Side-chain preferences of a minibinder against a YdhG-like domain-containing protein

The target was a YdhG-like domain-containing protein with the sequence: MSNPQKIKFKSVADFLKSLPSGEWEIVELLRELIFETVPEVNERLAYNVPFFYRNRRLAFIWPASVPWGNIKEGVALGFMHGNALLEMGAKPGSKVVRIVFKSVAEVDRDLVRQLLYEAVQNDNQFGKA

The starting design was an 84-residue minibinder with the sequence: MTEEEFIEHVRSLSPEEKEEVYDQLRDAEDLVEEMGPVGFFIGDIAFILRKDGDYYIISDSNGTPLISLKKPEFLDEIEEIVRN

Here is the predicted structure of the unmutated complex.
Amino acid sequence: MSNPQKIKFKSVADFLKSLPSGEWEIVELLRELIFETVPEVNERLAYNVPFFYRNRRLAFIWPASVPWGNIKEGVALGFMHGNALLEMGAKPGSKVVRIVFKSVAEVDRDLVRQLLYEAVQNDNQFGKA
Amino acid sequence: MTEEEFIEHVRSLSPEEKEEVYDQLRDAEDLVEEMGPVGFFIGDIAFILRKDGDYYIISDSNGTPLISLKKPEFLDEIEEIVRN
């Protein structure tokens, strides 16, 4: 198998420019909700997609158009340290969990805010400040 | 590339790049379990992180295996490189 990611995005802005409009809309909504809910996060690229750092990496956004990630359509919002609202569907033995949105209409803003609040609580266990 | 060449590549990185490598490798197993194989960069060089049976493997961009993460001291070695 070979890595289909041949070009490293130099910035989140470059990442955003790469997206089809359908994915772009979802990504921007999720970024808005993340910055609104957790204003202290630092956004950096990892795996050529945005990761969000507080004490450690707590969340990421992974669109299907950025290989890999095993996402056939839409945009994943992922959490690095579990999330109780999602874990009933989580794979056994995994602490990374995700939810995939195929359109802006699928994004339940109140649910996403709740997911982010729990992600912050899980990240607090790594706190240094 | 060999395991030794991989380690030397990591040693040549800036302090910020070394910290990112450590963060990526610390979370690697959990990420691969959920997302499947993932591509990533160390500096400007592309690699693949994947599971092969009971092993977590870093491969070059063509899929040639370089390093198995089964070695229990590997993350400790990377952490030492990052901290020094």

No binding measurements inform this account; every structure and every effect was predicted by computation.

The first candidate carried E34R, in the binder's second helix, and its predicted binding trailed that of the starting design, which served as the initial baseline. E34 had rested against target V96 and R98, forming a salt bridge with the latter. Arginine still reached V96 but set a positive charge beside R98, probably turning an attraction into a repulsion.

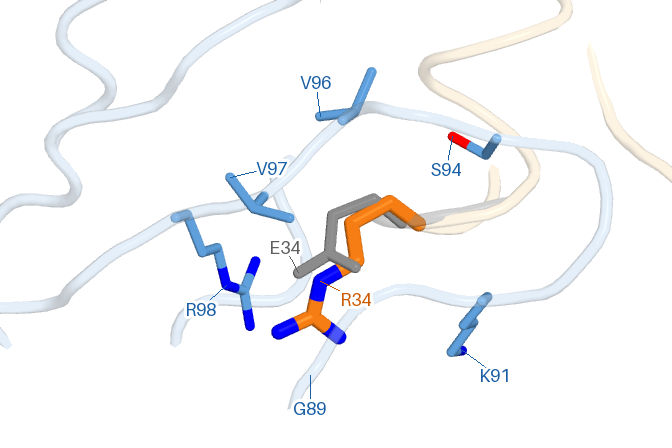
E34R beside target V96 and R98, with the old side chain in gray, the new one in orange and target residues in blue. The close-ups each come from a single predicted structure, whose polar contacts are dashed; the description keeps to bonds found in a majority of the models.

E34K, at the same position, appeared detrimental to predicted binding. Lysine retained the contact with target V96 but made none with R98. Binder L31 picked up packing against target M80 and V96, which apparently did not compensate for the missing salt bridge.

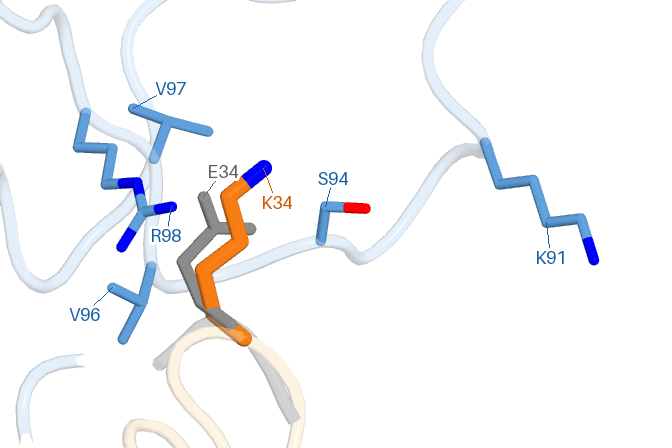
E34K with target K91, S94, V96 and R98.

In the E34D variant, the binder's modeled hold on the target was weaker. Aspartate touched target V96 and hydrogen-bonded to the backbone of K95 and V96, yet no longer paired with R98. Because it is one methylene shorter than glutamate, the position seemed to need reach as well as negative charge. E34 was retained.

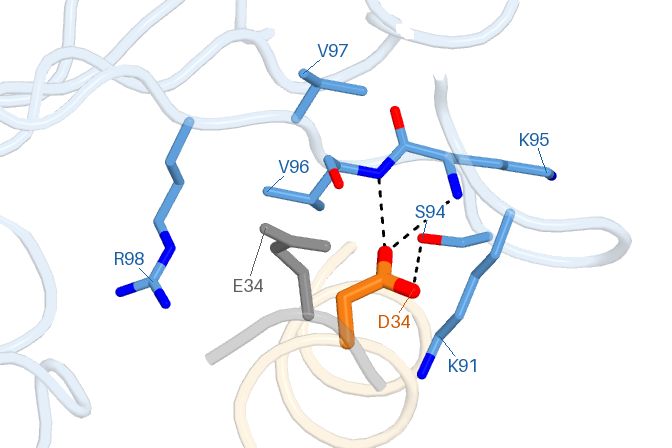
E34D with target K95, V96 and R98.

When A28G, also in the second helix, was modeled, the complex was stabilized, and this candidate became the baseline. Alanine had made no consistent target contact, and glycine only grazed target Y47. Elsewhere, binder E20 gained a salt bridge with target R57 as binder D23 lost its hydrogen bond there, and binder L31 and V38 met target M80 and W68, respectively. Although glycine usually costs helix stability, removing the methyl group may have let this helix settle more favorably against the target.

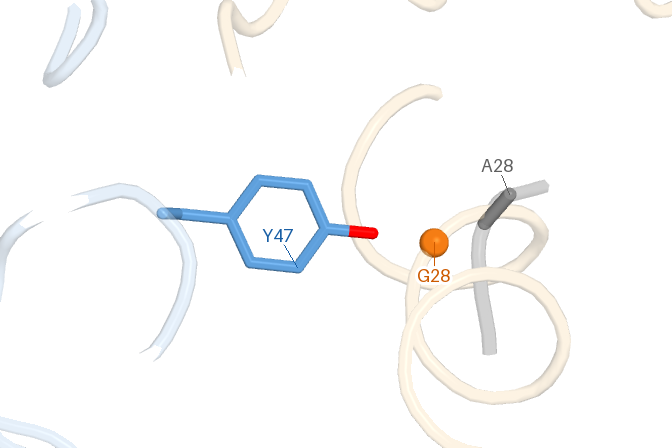
A28G next to target Y47.

The L31P variant was predicted to bind far less avidly than the baseline. L31 had projected from the second helix into a hydrophobic patch formed by target Y47, F51, F60 and M80. With proline, the binder could not be placed reliably, so no new contacts could be assessed. Proline lacks both the reach of leucine and the amide hydrogen a helix relies on, and it plausibly damaged packing and helix together.

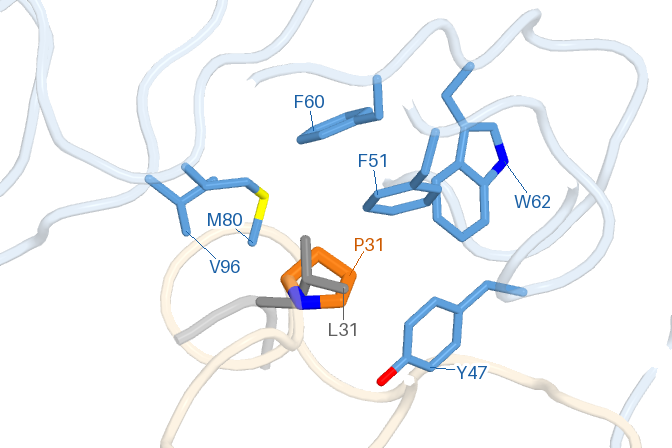
L31P among target Y47, F51, F60 and M80.

Computed binding by the G39L variant, altered in the first strand, surpassed that of the baseline, and the mutation was carried forward. Glycine had merely brushed target Q5, Y47 and W68, whereas leucine lay against W68, a contact that neighboring binder V38 gave up. Binder L31 also reached target V96. Covering the tryptophan ring with a sizable nonpolar side chain was a likely source of the gain.

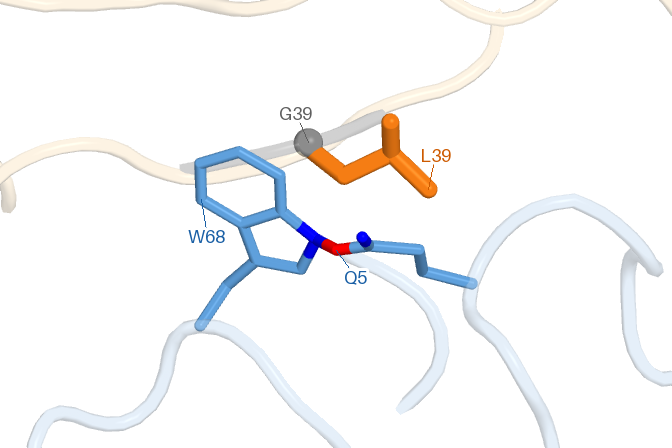
G39L with target Q5 and W68.

R26Q, in the second helix, appeared to impair predicted binding. R26 had packed against target R56 despite their shared positive charge, while glutamine found no lasting partner. Binder D23 gained a salt bridge with target R44, but binder E20 and D27 lost theirs with target R57. These losses, along with the lost packing, may have outweighed any relief from repulsion.

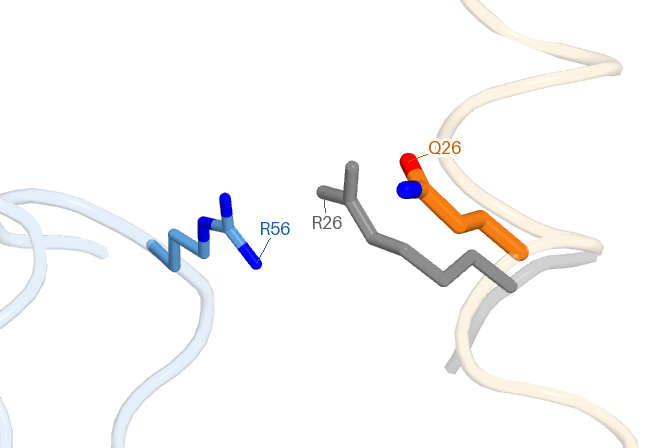
R26Q beside target R56.

In the D30L variant, one helical turn further on, the binder's computed hold on the target was essentially unchanged, and the mutation was not adopted. Aspartate had leaned on target K95, and leucine leaned on target M80 instead. With nothing else shifting, the exchange seemed to be an even one.

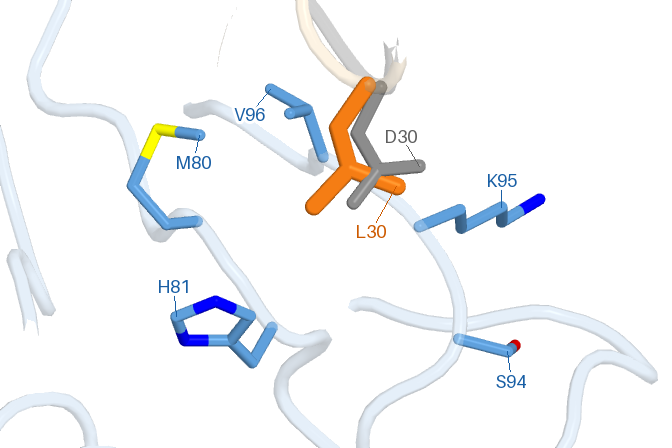
D30L with target M80, H81 and K95.

When V38L in the first strand and G43E in the following loop were modeled together, the complex was stabilized, and both entered the baseline. L38 kept valine's contact with target Y47 and added W62, as suits a longer hydrophobic side chain among aromatic rings. E43 preserved the backbone hydrogen bond that glycine had made to target K8. Binder M35, L39 and F41 also gained packing against target I71, K6 and I7, respectively. Neither mutation was tried alone, so the gain could not be assigned to either.

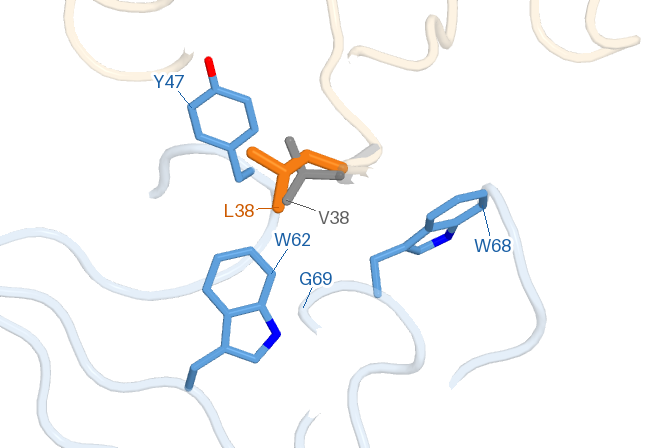
V38L among target Y47, W62, W68 and G69.

The E20Q variant was expected to bind less avidly than this baseline. Removing the charge at this site in the second helix replaced the salt bridge to target R57 with a hydrogen bond to target R44, and binder M35 lost touch with target I71. A neutral amide of similar size was apparently a poor substitute for the carboxylate near these arginines.

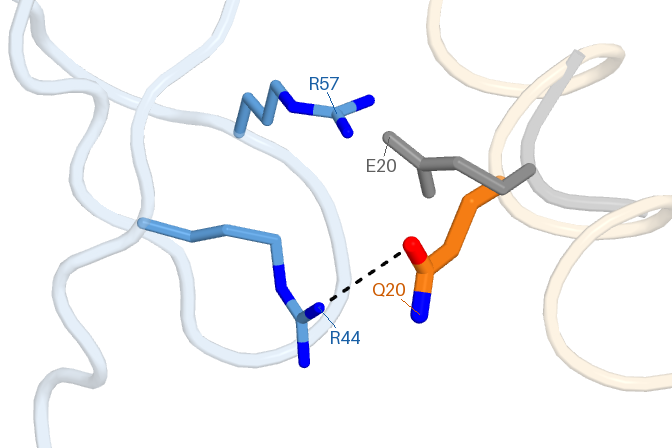
E20Q with target R44 and R57.

Predicted binding by the L38D variant fell far behind that of the baseline. Leucine had nestled against target Y47 and W62, whereas the aspartate variant yielded no dependable bound arrangement. Burying a carboxylate among aromatic rings strips it of water without supplying a countercharge, which could account for the severity of the loss.

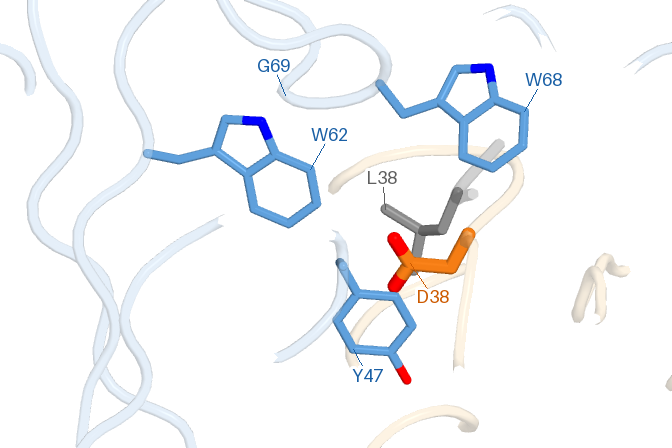
L38D with target Y47, W62 and W68.

E33K, in the second helix, appeared unfavorable to modeled binding. Glutamate had only skimmed target K91 and S94, and lysine made no persistent contact, while binder F41 lost its packing against target I7. The local contacts did not explain the result, although longer-range repulsion from target K91 was a possibility.

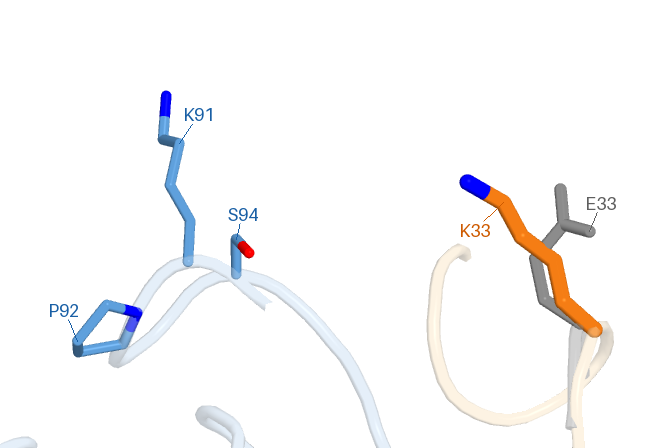
E33K near target K91, P92 and S94.

In the G28V variant, the binder's predicted hold on the target was far weaker. Valine, like glycine, scarcely reached target Y47, but contacts along the helix were rearranged. Binder E20 lost its salt bridge with target R57 and binder D27 its packing there, while binder D23 paired with target R44. Since glycine had also outperformed alanine, added bulk here probably disturbed the seating of the helix.

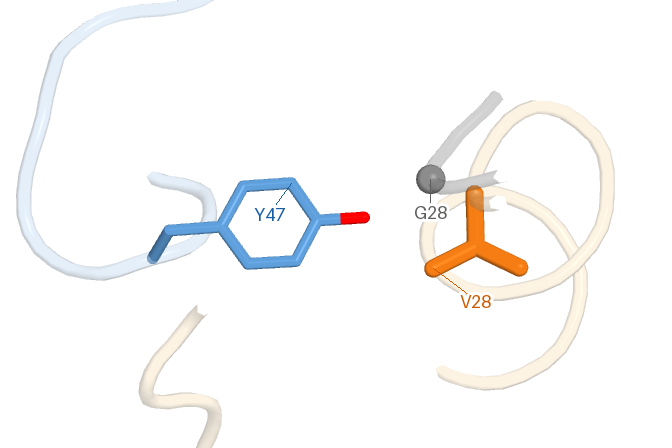
G28V next to target Y47.

When the loop mutation S61D was modeled, the complex was destabilized. S61 had formed a backbone hydrogen bond to target K6, whereas aspartate engaged target N3 through hydrogen bonds and packing. Meanwhile, binder L39 shifted from target K6 to N3, and binder E43 lost its hydrogen bond to target K8. The new contacts near the target's amino terminus seemed to be worth less than those they displaced.

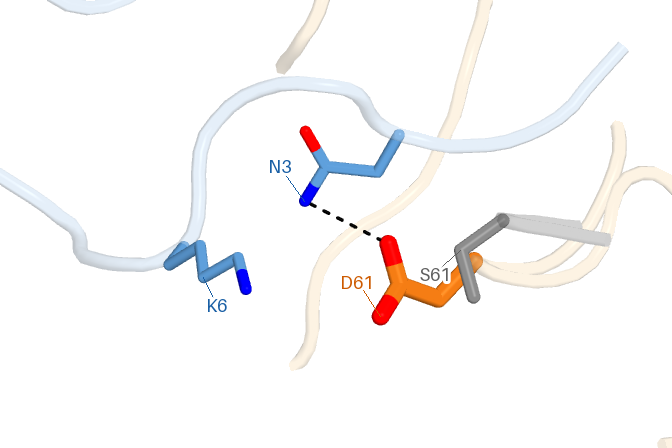
S61D with target N3 and K6.

The candidate combining L39G and E43P was predicted to bind much less avidly than the baseline. Returning to glycine gave up the packing against target K6 and W68, leaving only glancing contacts, while P43 kept the backbone hydrogen bond to target K8. Binder R26, M35 and S61 also lost contact with target R56, I71 and K6, respectively. The earlier G39L result suggested that removing leucine contributed, but a cost from proline stiffening the loop could not be excluded.

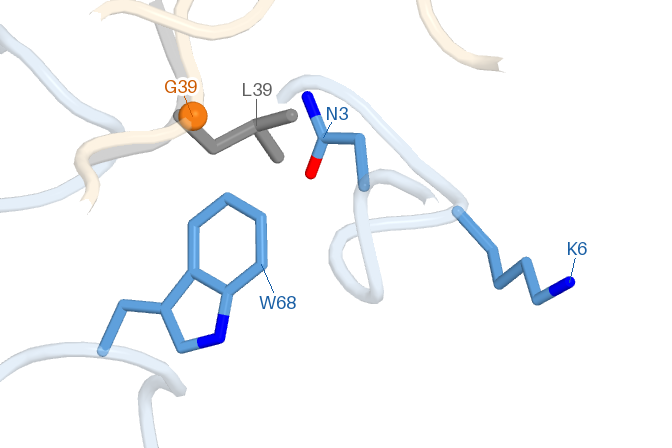
L39G with target N3, K6 and W68.

Modeled binding by the L38W variant trailed that of the baseline by a wide margin. Tryptophan kept the contacts with target Y47 and W62 and added W68. However, binder M35 and L39 parted from target I71 and K6, respectively, and binder D44 switched its salt bridge from target K8 to K10. The large ring probably crowded the site and displaced its neighbors.

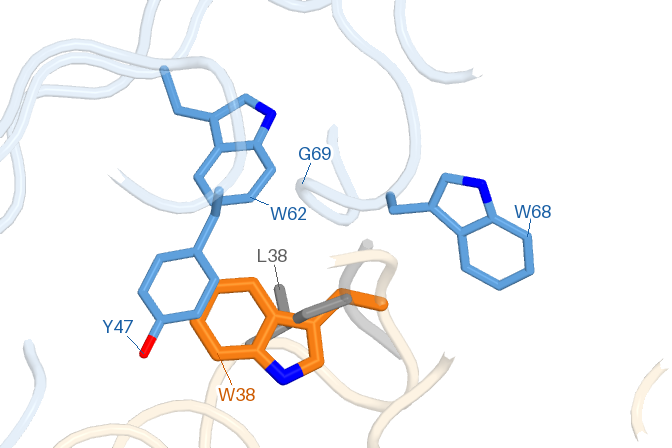
L38W among target Y47, W62, W68 and G69.

The best design overall carried A28G, V38L, G39L and G43E. It was predicted to bind far better than the starting design, with a confidently modeled interface, and had the sequence: MTEEEFIEHVRSLSPEEKEEVYDQLRDGEDLVEEMGPLLFFIEDIAFILRKDGDYYIISDSNGTPLISLKKPEFLDEIEEIVRN

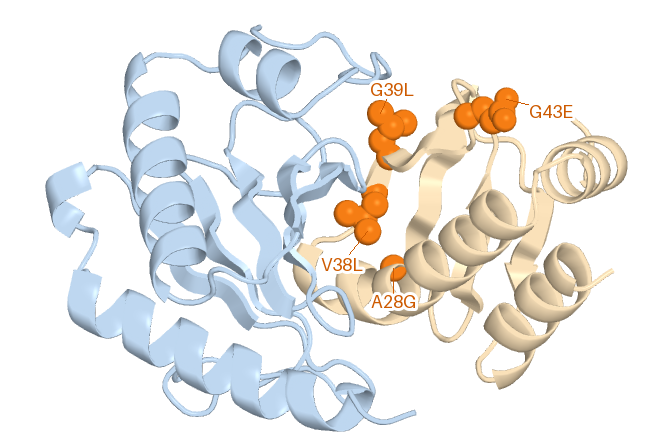
The whole final complex, with the target in pale blue, the binder in pale orange and the side chains that differ from the start as orange spheres.

Taken together, the predictions favored a hydrophobic center built from the binder's second helix and first strand. Binder L31 covered target Y47, F51, F60, M80 and V96, binder L38 met target Y47 and W62, and binder L39 lay against target K6 and W68. Position 38 suited a medium-sized aliphatic side chain, and position 28 did best with glycine. Binder M35, F40 and F41 extended the packing, although they were never varied. Around this center, the predictions favored glutamate at binder positions 20 and 34, opposite target R57 and R98, along with retention of binder R26, E33 and the loop hydrogen bonds to target K6 and K8.

The largest predicted penalties came from proline at binder position 31, valine at 28, aspartate or tryptophan at 38, and L39G combined with E43P. The models also disfavored neutralizing E20, shortening E34, placing a positive charge at 33 or 34, and introducing aspartate at 61. New contacts were no guarantee of better predicted binding when established ones were lost in exchange.